# Mutating a minibinder against an Escherichia LprI family protein

A methionine in a loop was the most distinctive residue of this site on an Escherichia lysozyme inhibitor LprI family protein. The starting 75-residue minibinder gathered hydrophobic side chains around it and laid its second helix against a neighbouring target helix.

Target sequence: MQLRAQEQAKYEAEKQIERQAQLQPQKADNLDQSRMAFANADSDLSTVWSKLTPAKKKDLLPSQRQWIKTKDAMCGKVSMQGTDAEVKKMVDCQTQMTLSRIAFLRNQ

Starting binder: QTLAKKFADEATKKPSRSIGDLFREFLKAKKKLTKILKKEGKSAKEIEESVEELKEAMIENQKKYYKENGLDYDF

Computed backbone of the complex, before any changes:
Amino acid sequence: MQLRAQEQAKYEAEKQIERQAQLQPQKADNLDQSRMAFANADSDLSTVWSKLTPAKKKDLLPSQRQWIKTKDAMCGKVSMQGTDAEVKKMVDCQTQMTLSRIAFLRNQ
Amino acid sequence: QTLAKKFADEATKKPSRSIGDLFREFLKAKKKLTKILKKEGKSAKEIEESVEELKEAMIENQKKYYKENGLDYDF
Repeated sequence: MQLRAQEQAKYEAEKQIERQAQLQPQKADNLDQSRMAFANADSDLSTVWSKLTPAKKKDLLPSQRQWIKTKDAMCGKVSMQGTDAEVKKMVDCQTQMTLSRIAFLRNQ
Repeated sequence: QTLAKKFADEATKKPSRSIGDLFREFLKAKKKLTKILKKEGKSAKEIEESVEELKEAMIENQKKYYKENGLDYDF
């Protein structure tokens, strides 16, 4: 009875190790997905800005510059350096602020 | 010159003007580098180390470009 309980405990430990190993590649994919989402949002922002008339760009430029400073202060500047967790947190924050700004500019 | 550094040089041949573009170039280079190293039978650890070298070399190439052209580099 005790031997069978030890065998079951060993089996469950081996299954947990396999689950952790499978999760490791998924974490790396999540950061890469976050980087691509930011790259897409950044490109979309540039496109939305480029389609504004020269008069609208002139009117909005001071607020756009202030928005950049606010975004960097809140999220941290976009960087490739740092731990994966630190980079993902910063990149996701940057992406969300960028998507919100895109929505604002599209209504201008 | 390592394969990672070769790919970094190619990926930064036209320096990125935005961090989004740099991310995009990094992910493209990483995919190519990883595919070759897997074909060569490299371990997951060896591939991870090579990808880190790629990232560091790309950052260094960008810093060098901006310094040589009198530009501020902050990504």

All structures and binding outcomes here were predictions, with no laboratory measurements behind them. Each variant was compared with the parent sequence, meaning the best design up to that point. Mutations were always in the binder, and the residues they touched were the target's.

## Arginine in place of Phe23, methionine in place of Arg24

In the binder's second helix, Phe23 nestled among the target's Arg35, Phe38, Val78, Ser79, Met80 and Val91, while Arg24 hydrogen-bonded to Asn40 and the Ala39 backbone. Replacing both was predicted to be severely damaging, and no reliable complex emerged. Burying a charge in a largely hydrophobic pocket was a plausible cause, although Arg24's hydrogen-bonding group disappeared too.

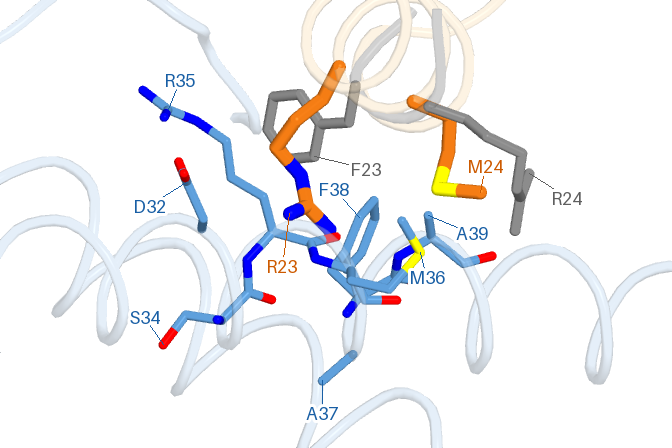
Arg23 and Met24 laid onto the parent's pose near target Arg35, Phe38 and Ala39, with old side chains gray, new ones orange and target residues blue. Dashes in these pictures mark polar contacts in a single prediction; a bond that most other predictions lack is treated as absent in the text.

## Tyrosine in place of Phe23

This variant added only a hydroxyl to the ring filling that pocket. The mutation was predicted to be tolerated, with essentially no change, and the parent stayed. Tyr23 kept the contacts with target Arg35, Phe38, Met80 and Val91 and hydrogen-bonded to the Ser79 backbone. That bond may merely have repaid the cost of taking the hydroxyl out of water.

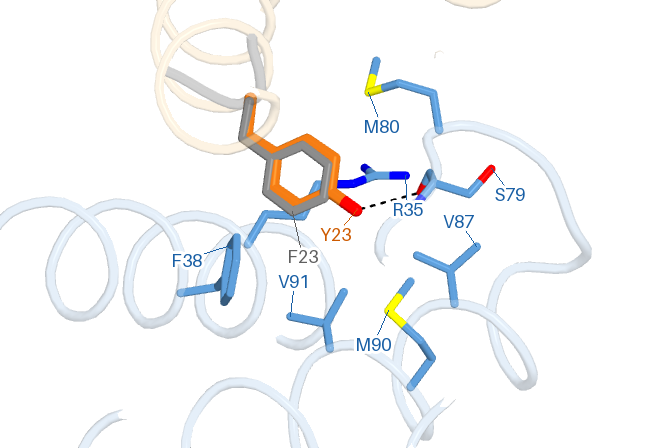
Tyrosine in place of Phe23, with target Arg35, Phe38, Ser79, Met80 and Val91.

## Lysine in place of Arg24, tyrosine in place of Phe26

Arg24 bonded to target Ala39 and Asn40, and Phe26, on the same helix, leaned on Met80. Predicted affinity rose, and this pair entered the parent sequence. Lys24 still touched Ala39 but made neither hydrogen bond, while Tyr26 remained on Met80. These contacts did not explain the gain, and neither mutation could be credited alone.

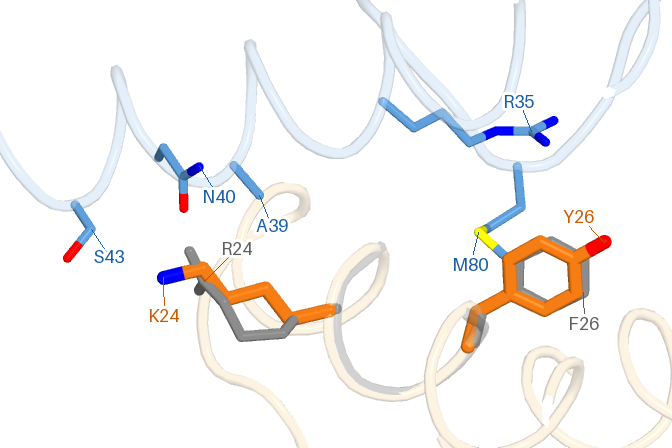
Lysine in place of Arg24 and tyrosine in place of Phe26, near target Ala39, Asn40 and Met80.

## Histidine in place of Leu27

Leu27 lay against Asp32, Arg35 and Met36 of the target helix. Histidine was predicted to impair binding badly, leaving no trustworthy pose. A rigid, polar ring probably fitted poorly against the methionine and the hydrocarbon parts of the charged side chains.

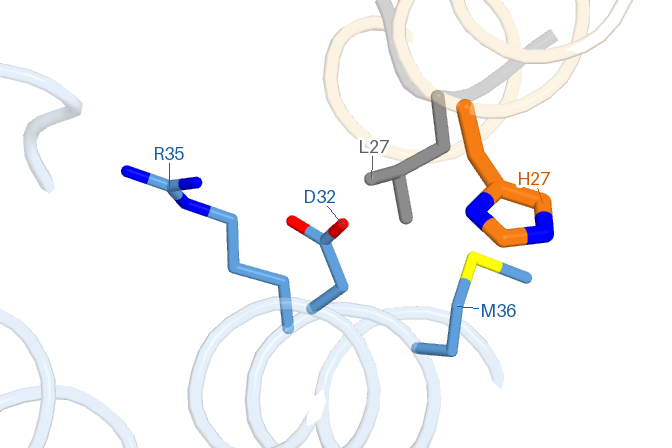
Histidine in place of Leu27, with target Asp32, Arg35 and Met36.

## Methionine in place of Leu22, glutamate in place of Asp74

Leu22 touched target Met80, and Asp74, in the binder's tail, formed a salt bridge with Lys77. Predicted affinity was lower for this variant. Both interactions survived, so the reason was unclear; the longer, more flexible side chains may have cost more to hold still.

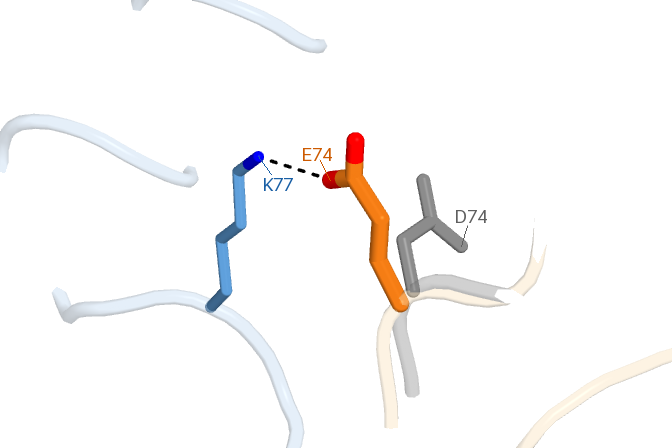
Glutamate in place of Asp74, with target Lys77.

## Aspartate in place of Ser18

Ser18, in the loop before the second helix, only grazed the target's Asp42. Predicted affinity fell sharply with aspartate there. The new carboxylate sat close to that of Asp42, making repulsion the likely cause. Even a marginal contact position could evidently be sensitive to charge.

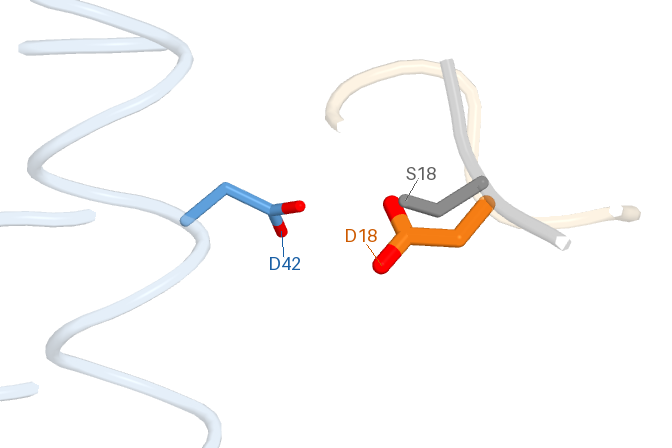
Aspartate in place of Ser18, with target Asp42.

## Isoleucine in place of Leu22

Here the leucine resting on target Met80 was exchanged for its isomer. The mutation was predicted to diminish binding greatly. Ile22 hardly reached Met80, binder Ile19 lost Phe38 and Ser79, and Leu27 lost Arg35, although Ser18 gained a hydrogen bond to Asp42. Branching closer to the backbone apparently unsettled the packing along the helix.

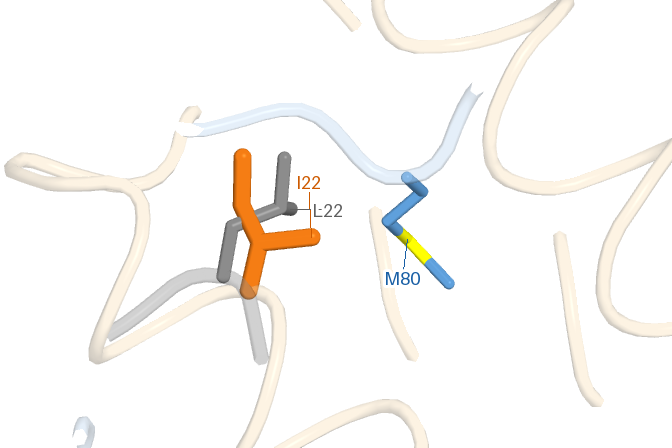
Isoleucine in place of Leu22, with target Met80.

## Phenylalanine in place of both Leu22 and Tyr26

Both original side chains bordered target Met80. The double mutation was predicted to impair binding. Both new rings still met Met80, but binder Ile19 lost Ser79, and Lys55 was no longer near the like-charged Arg35. Extra bulk at 22 or the missing hydroxyl at 26 could have been responsible.

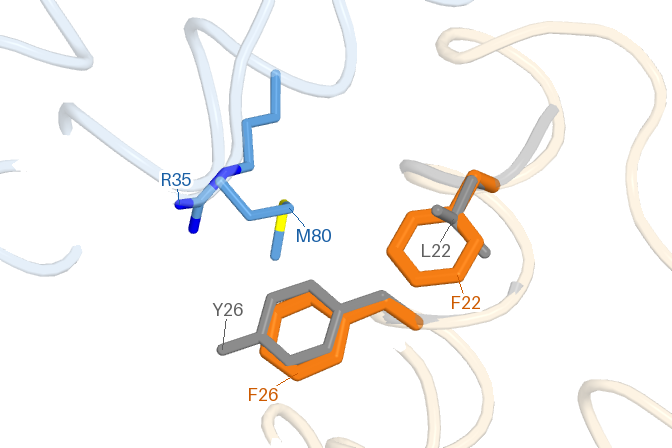
Phenylalanine in place of Leu22 and Tyr26, with target Arg35 and Met80.

## Serine in place of Gly20, valine in place of Leu27

Gly20, early in the second helix, skimmed target Phe38, Ala39 and Asp42, while Leu27 covered Asp32, Arg35 and Met36. This combination was predicted to boost binding and became the parent sequence. Ser20 settled against Ala39 and hydrogen-bonded to Asp42, and Val27 kept leucine's partners.

Elsewhere, binder Lys24 reached Met36, Ile19 left Phe38, and Lys30 replaced Lys55 as the positive charge near Arg35. The new hydrogen bond or a closer fit around valine might have helped, but their effects were not separated.

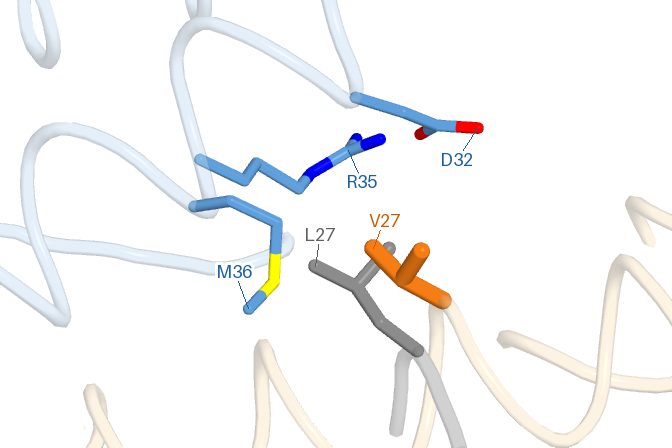
Valine in place of Leu27, with target Asp32, Arg35 and Met36.

## Arginine in place of Lys24

Lys24 lay across target Met36 and Ala39 without hydrogen bonds. Restoring the starting residue was predicted to be advantageous, and arginine was carried forward. It kept that packing and bonded again to Asn40 and the Ala39 backbone, though binder Phe23 lost touch with Ser79. The guanidinium group's reach and multiple donors probably explained the gain, and lysine may simply have been a passenger in the earlier pair.

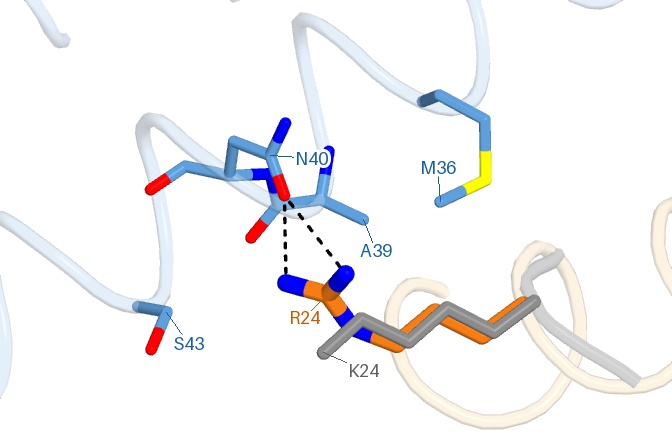
Arginine in place of Lys24, with target Met36, Ala39, Asn40 and Ser43.

## Glycine in place of Leu22

This mutation removed the leucine side chain flanking target Met80. Predicted affinity was far lower. Gly22 had no lasting contact with the target, so the loss probably reflected poorer cover for Met80, perhaps compounded by glycine's tendency to destabilize helices.

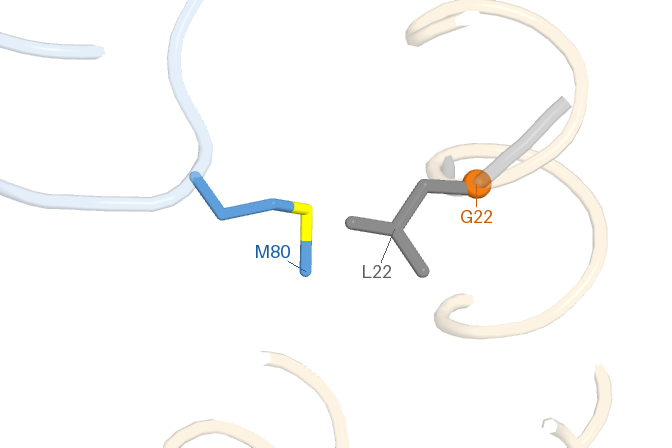
Glycine in place of Leu22, with target Met80.

## Methionine in place of Ser20

Ser20 fitted against target Ala39 and hydrogen-bonded to Asp42. Methionine was predicted to be very damaging, and the binder could not be placed with confidence. Since glycine and serine had both been accommodated, the gap was probably too narrow for a long side chain.

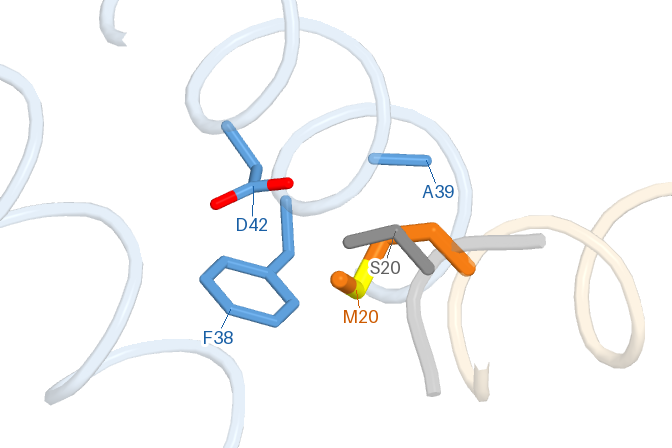
Methionine in place of Ser20, with target Phe38, Ala39 and Asp42.

## Glutamate in place of Phe23, phenylalanine in place of Ile59

Phe23 occupied the target pocket lined by Arg35, Phe38, Met80 and Val91, and Ile59 touched Met80 from the binder's third helix. Predicted affinity fell steeply, with no dependable pose. Glutamate was probably costly to bury even beside Arg35, but crowding from the ring at 59 could also have contributed.

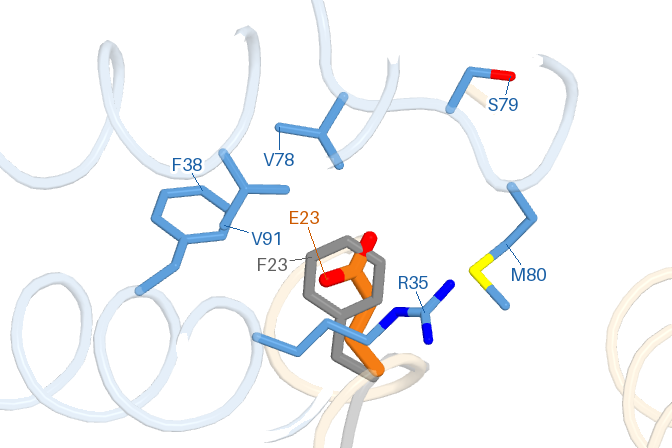
Glutamate in place of Phe23, with target Arg35, Phe38, Met80 and Val91.

## Leucine in place of Ile19

Ile19, near the start of the second helix, rested on Val78 and Ser79 of the target loop. Leucine was predicted to diminish binding substantially. It kept Val78 but traded Ser79 for Met80. That modest shift hardly accounted for so large an effect, though it suggested that shape mattered beyond hydrophobicity.

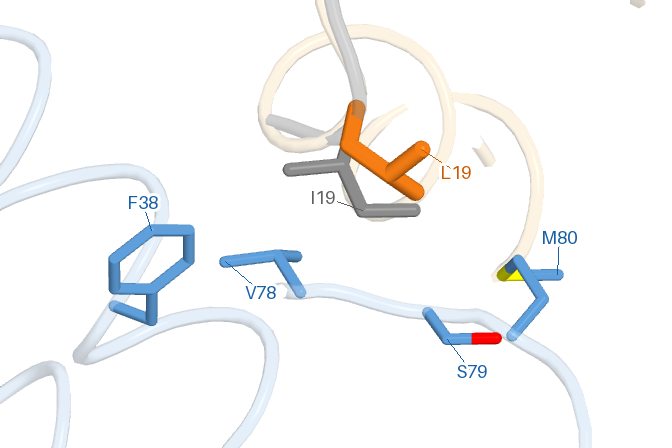
Leucine in place of Ile19, with target Phe38, Val78, Ser79 and Met80.

## Leucine in place of Phe75

The binder's terminal Phe75 just brushed target Ser79. With leucine, predicted affinity was lower. Yet the backbone of Leu75 hydrogen-bonded to Ser79 and to the Met80 backbone, and binder Phe23 regained Ser79. These added contacts left the decline unexplained.

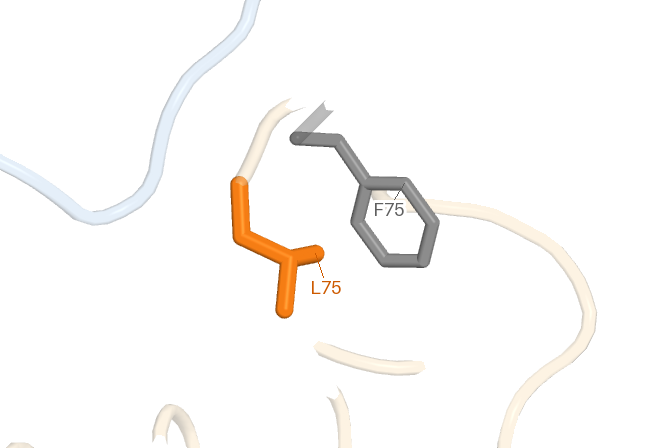
Leucine in place of Phe75, with no target residue close enough to be drawn.

## Glutamine in place of Arg24, serine in place of Lys30

Arg24 bonded to target Ala39 and Asn40, while Lys30, further along the helix, formed a salt bridge with Asp32 near Arg35. Changing both was predicted to impair binding severely. Gln24 still lay on Met36 and Ala39 but made no hydrogen bonds, and Ser30 scarcely reached Asp32. Losing polar anchors at both positions was the likely cause, in unknown proportions.

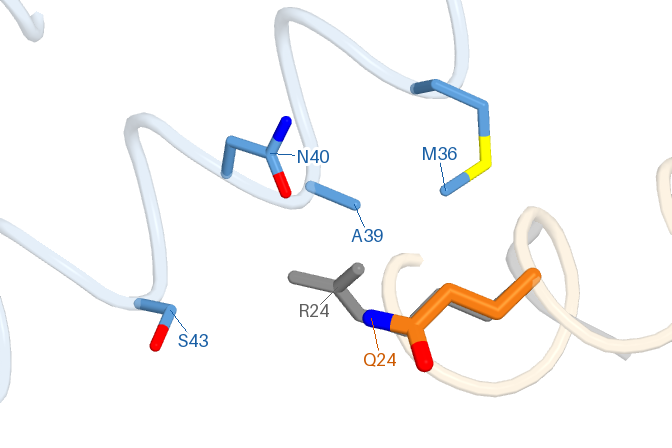
Glutamine in place of Arg24, with target Met36, Ala39, Asn40 and Ser43.

## Leucine in place of Tyr26, threonine in place of Ile59

In this parent, Tyr26 touched target Arg35 and Met80, and Ile59 also bordered Met80. The pair was predicted to be damaging. Leu26 kept both partners, but Thr59 made only slight contact with Met80. Binder Lys55 gained a salt bridge to Asp84 while approaching the like-charged Arg35. Thinner hydrophobic cover around Met80 was a reasonable explanation.

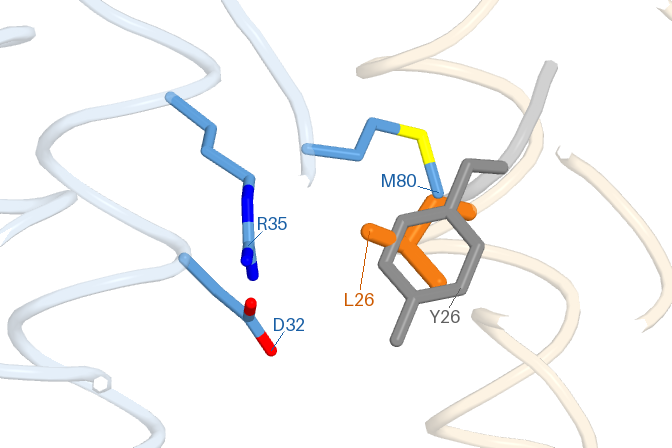
Leucine in place of Tyr26, with target Asp32, Arg35 and Met80.

## Leucine in place of Lys30, phenylalanine in place of Ile59

Lys30 paired with target Asp32, and Ile59 sat against Met80. Predicted affinity was much lower, and no convincing complex formed. Leucine could not supply the salt bridge, and phenylalanine may have crowded Met80. Each position had also been changed in another heavily penalized pair, so neither could be singled out.

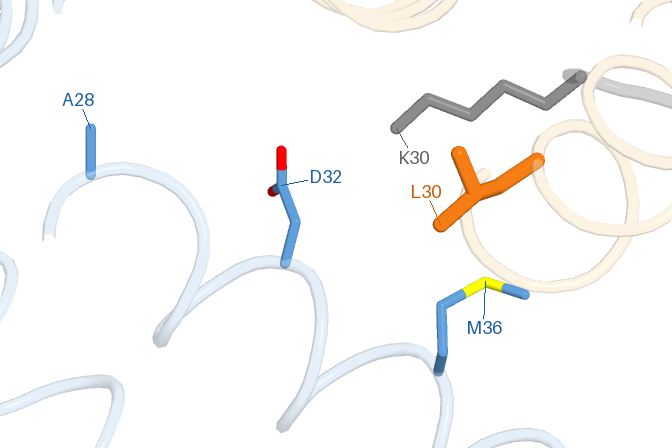
Leucine in place of Lys30, with target Ala28, Asp32 and Met36.

## Isoleucine in place of Thr34, tyrosine in place of Phe75

The binder's Thr34, in the second helix, had no persistent target contact, and Phe75 lightly touched Ser79. Predicted affinity fell. Ile34 stayed clear of the target and Tyr75 only grazed Val78 and Ser79, so the interface offered no evident reason.

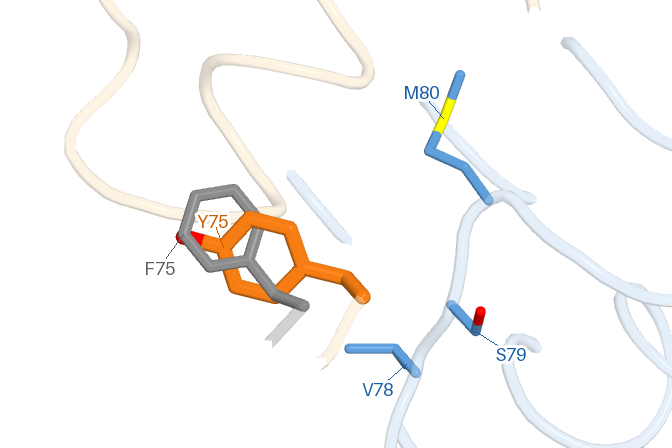
Tyrosine in place of Phe75, with target Val78, Ser79 and Met80.

## The best design and what this target wanted

The best design carried serine in place of Gly20, tyrosine in place of Phe26 and valine in place of Leu27, with Arg24 restored. Its predicted affinity was far higher than the starting binder's, and its interface was modelled confidently.

Final binder: QTLAKKFADEATKKPSRSISDLFREYVKAKKKLTKILKKEGKSAKEIEESVEELKEAMIENQKKYYKENGLDYDF

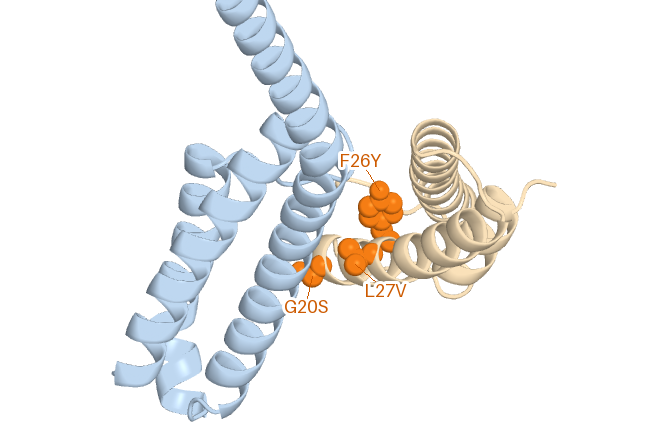
The final complex, with the target pale blue, the binder pale orange and side chains differing from the start as orange spheres.

The predictions favored a closely fitted hydrophobic core. An aromatic ring at binder position 23, phenylalanine or tyrosine, filled the pocket formed by target Arg35, Phe38, Met80 and Val91. Leu22, Tyr26 and Ile59 surrounded Met80, Ile19 rested on the adjoining loop, and a compact aliphatic residue at 27 met the target helix.

Around that core, they favored a small hydrogen-bonding residue at 20 facing target Asp42, arginine at 24 for Ala39 and Asn40, and retention of the salt bridges from binder Lys30 to Asp32 and binder Asp74 to Lys77. Evidence for Ser20, Tyr26, Val27, Lys30, Ile59 and Asp74 came only partly, or not at all, from single mutations.

The changes to avoid, according to these predictions, were an acid at 18, bulk at 20, histidine at 27, loss of the side chain at 22 and, probably, charge at 23. Even exchanging leucine and isoleucine at 19 or 22 was heavily penalized, and extra hydrogen bonds at 23 or 75 brought no predicted benefit.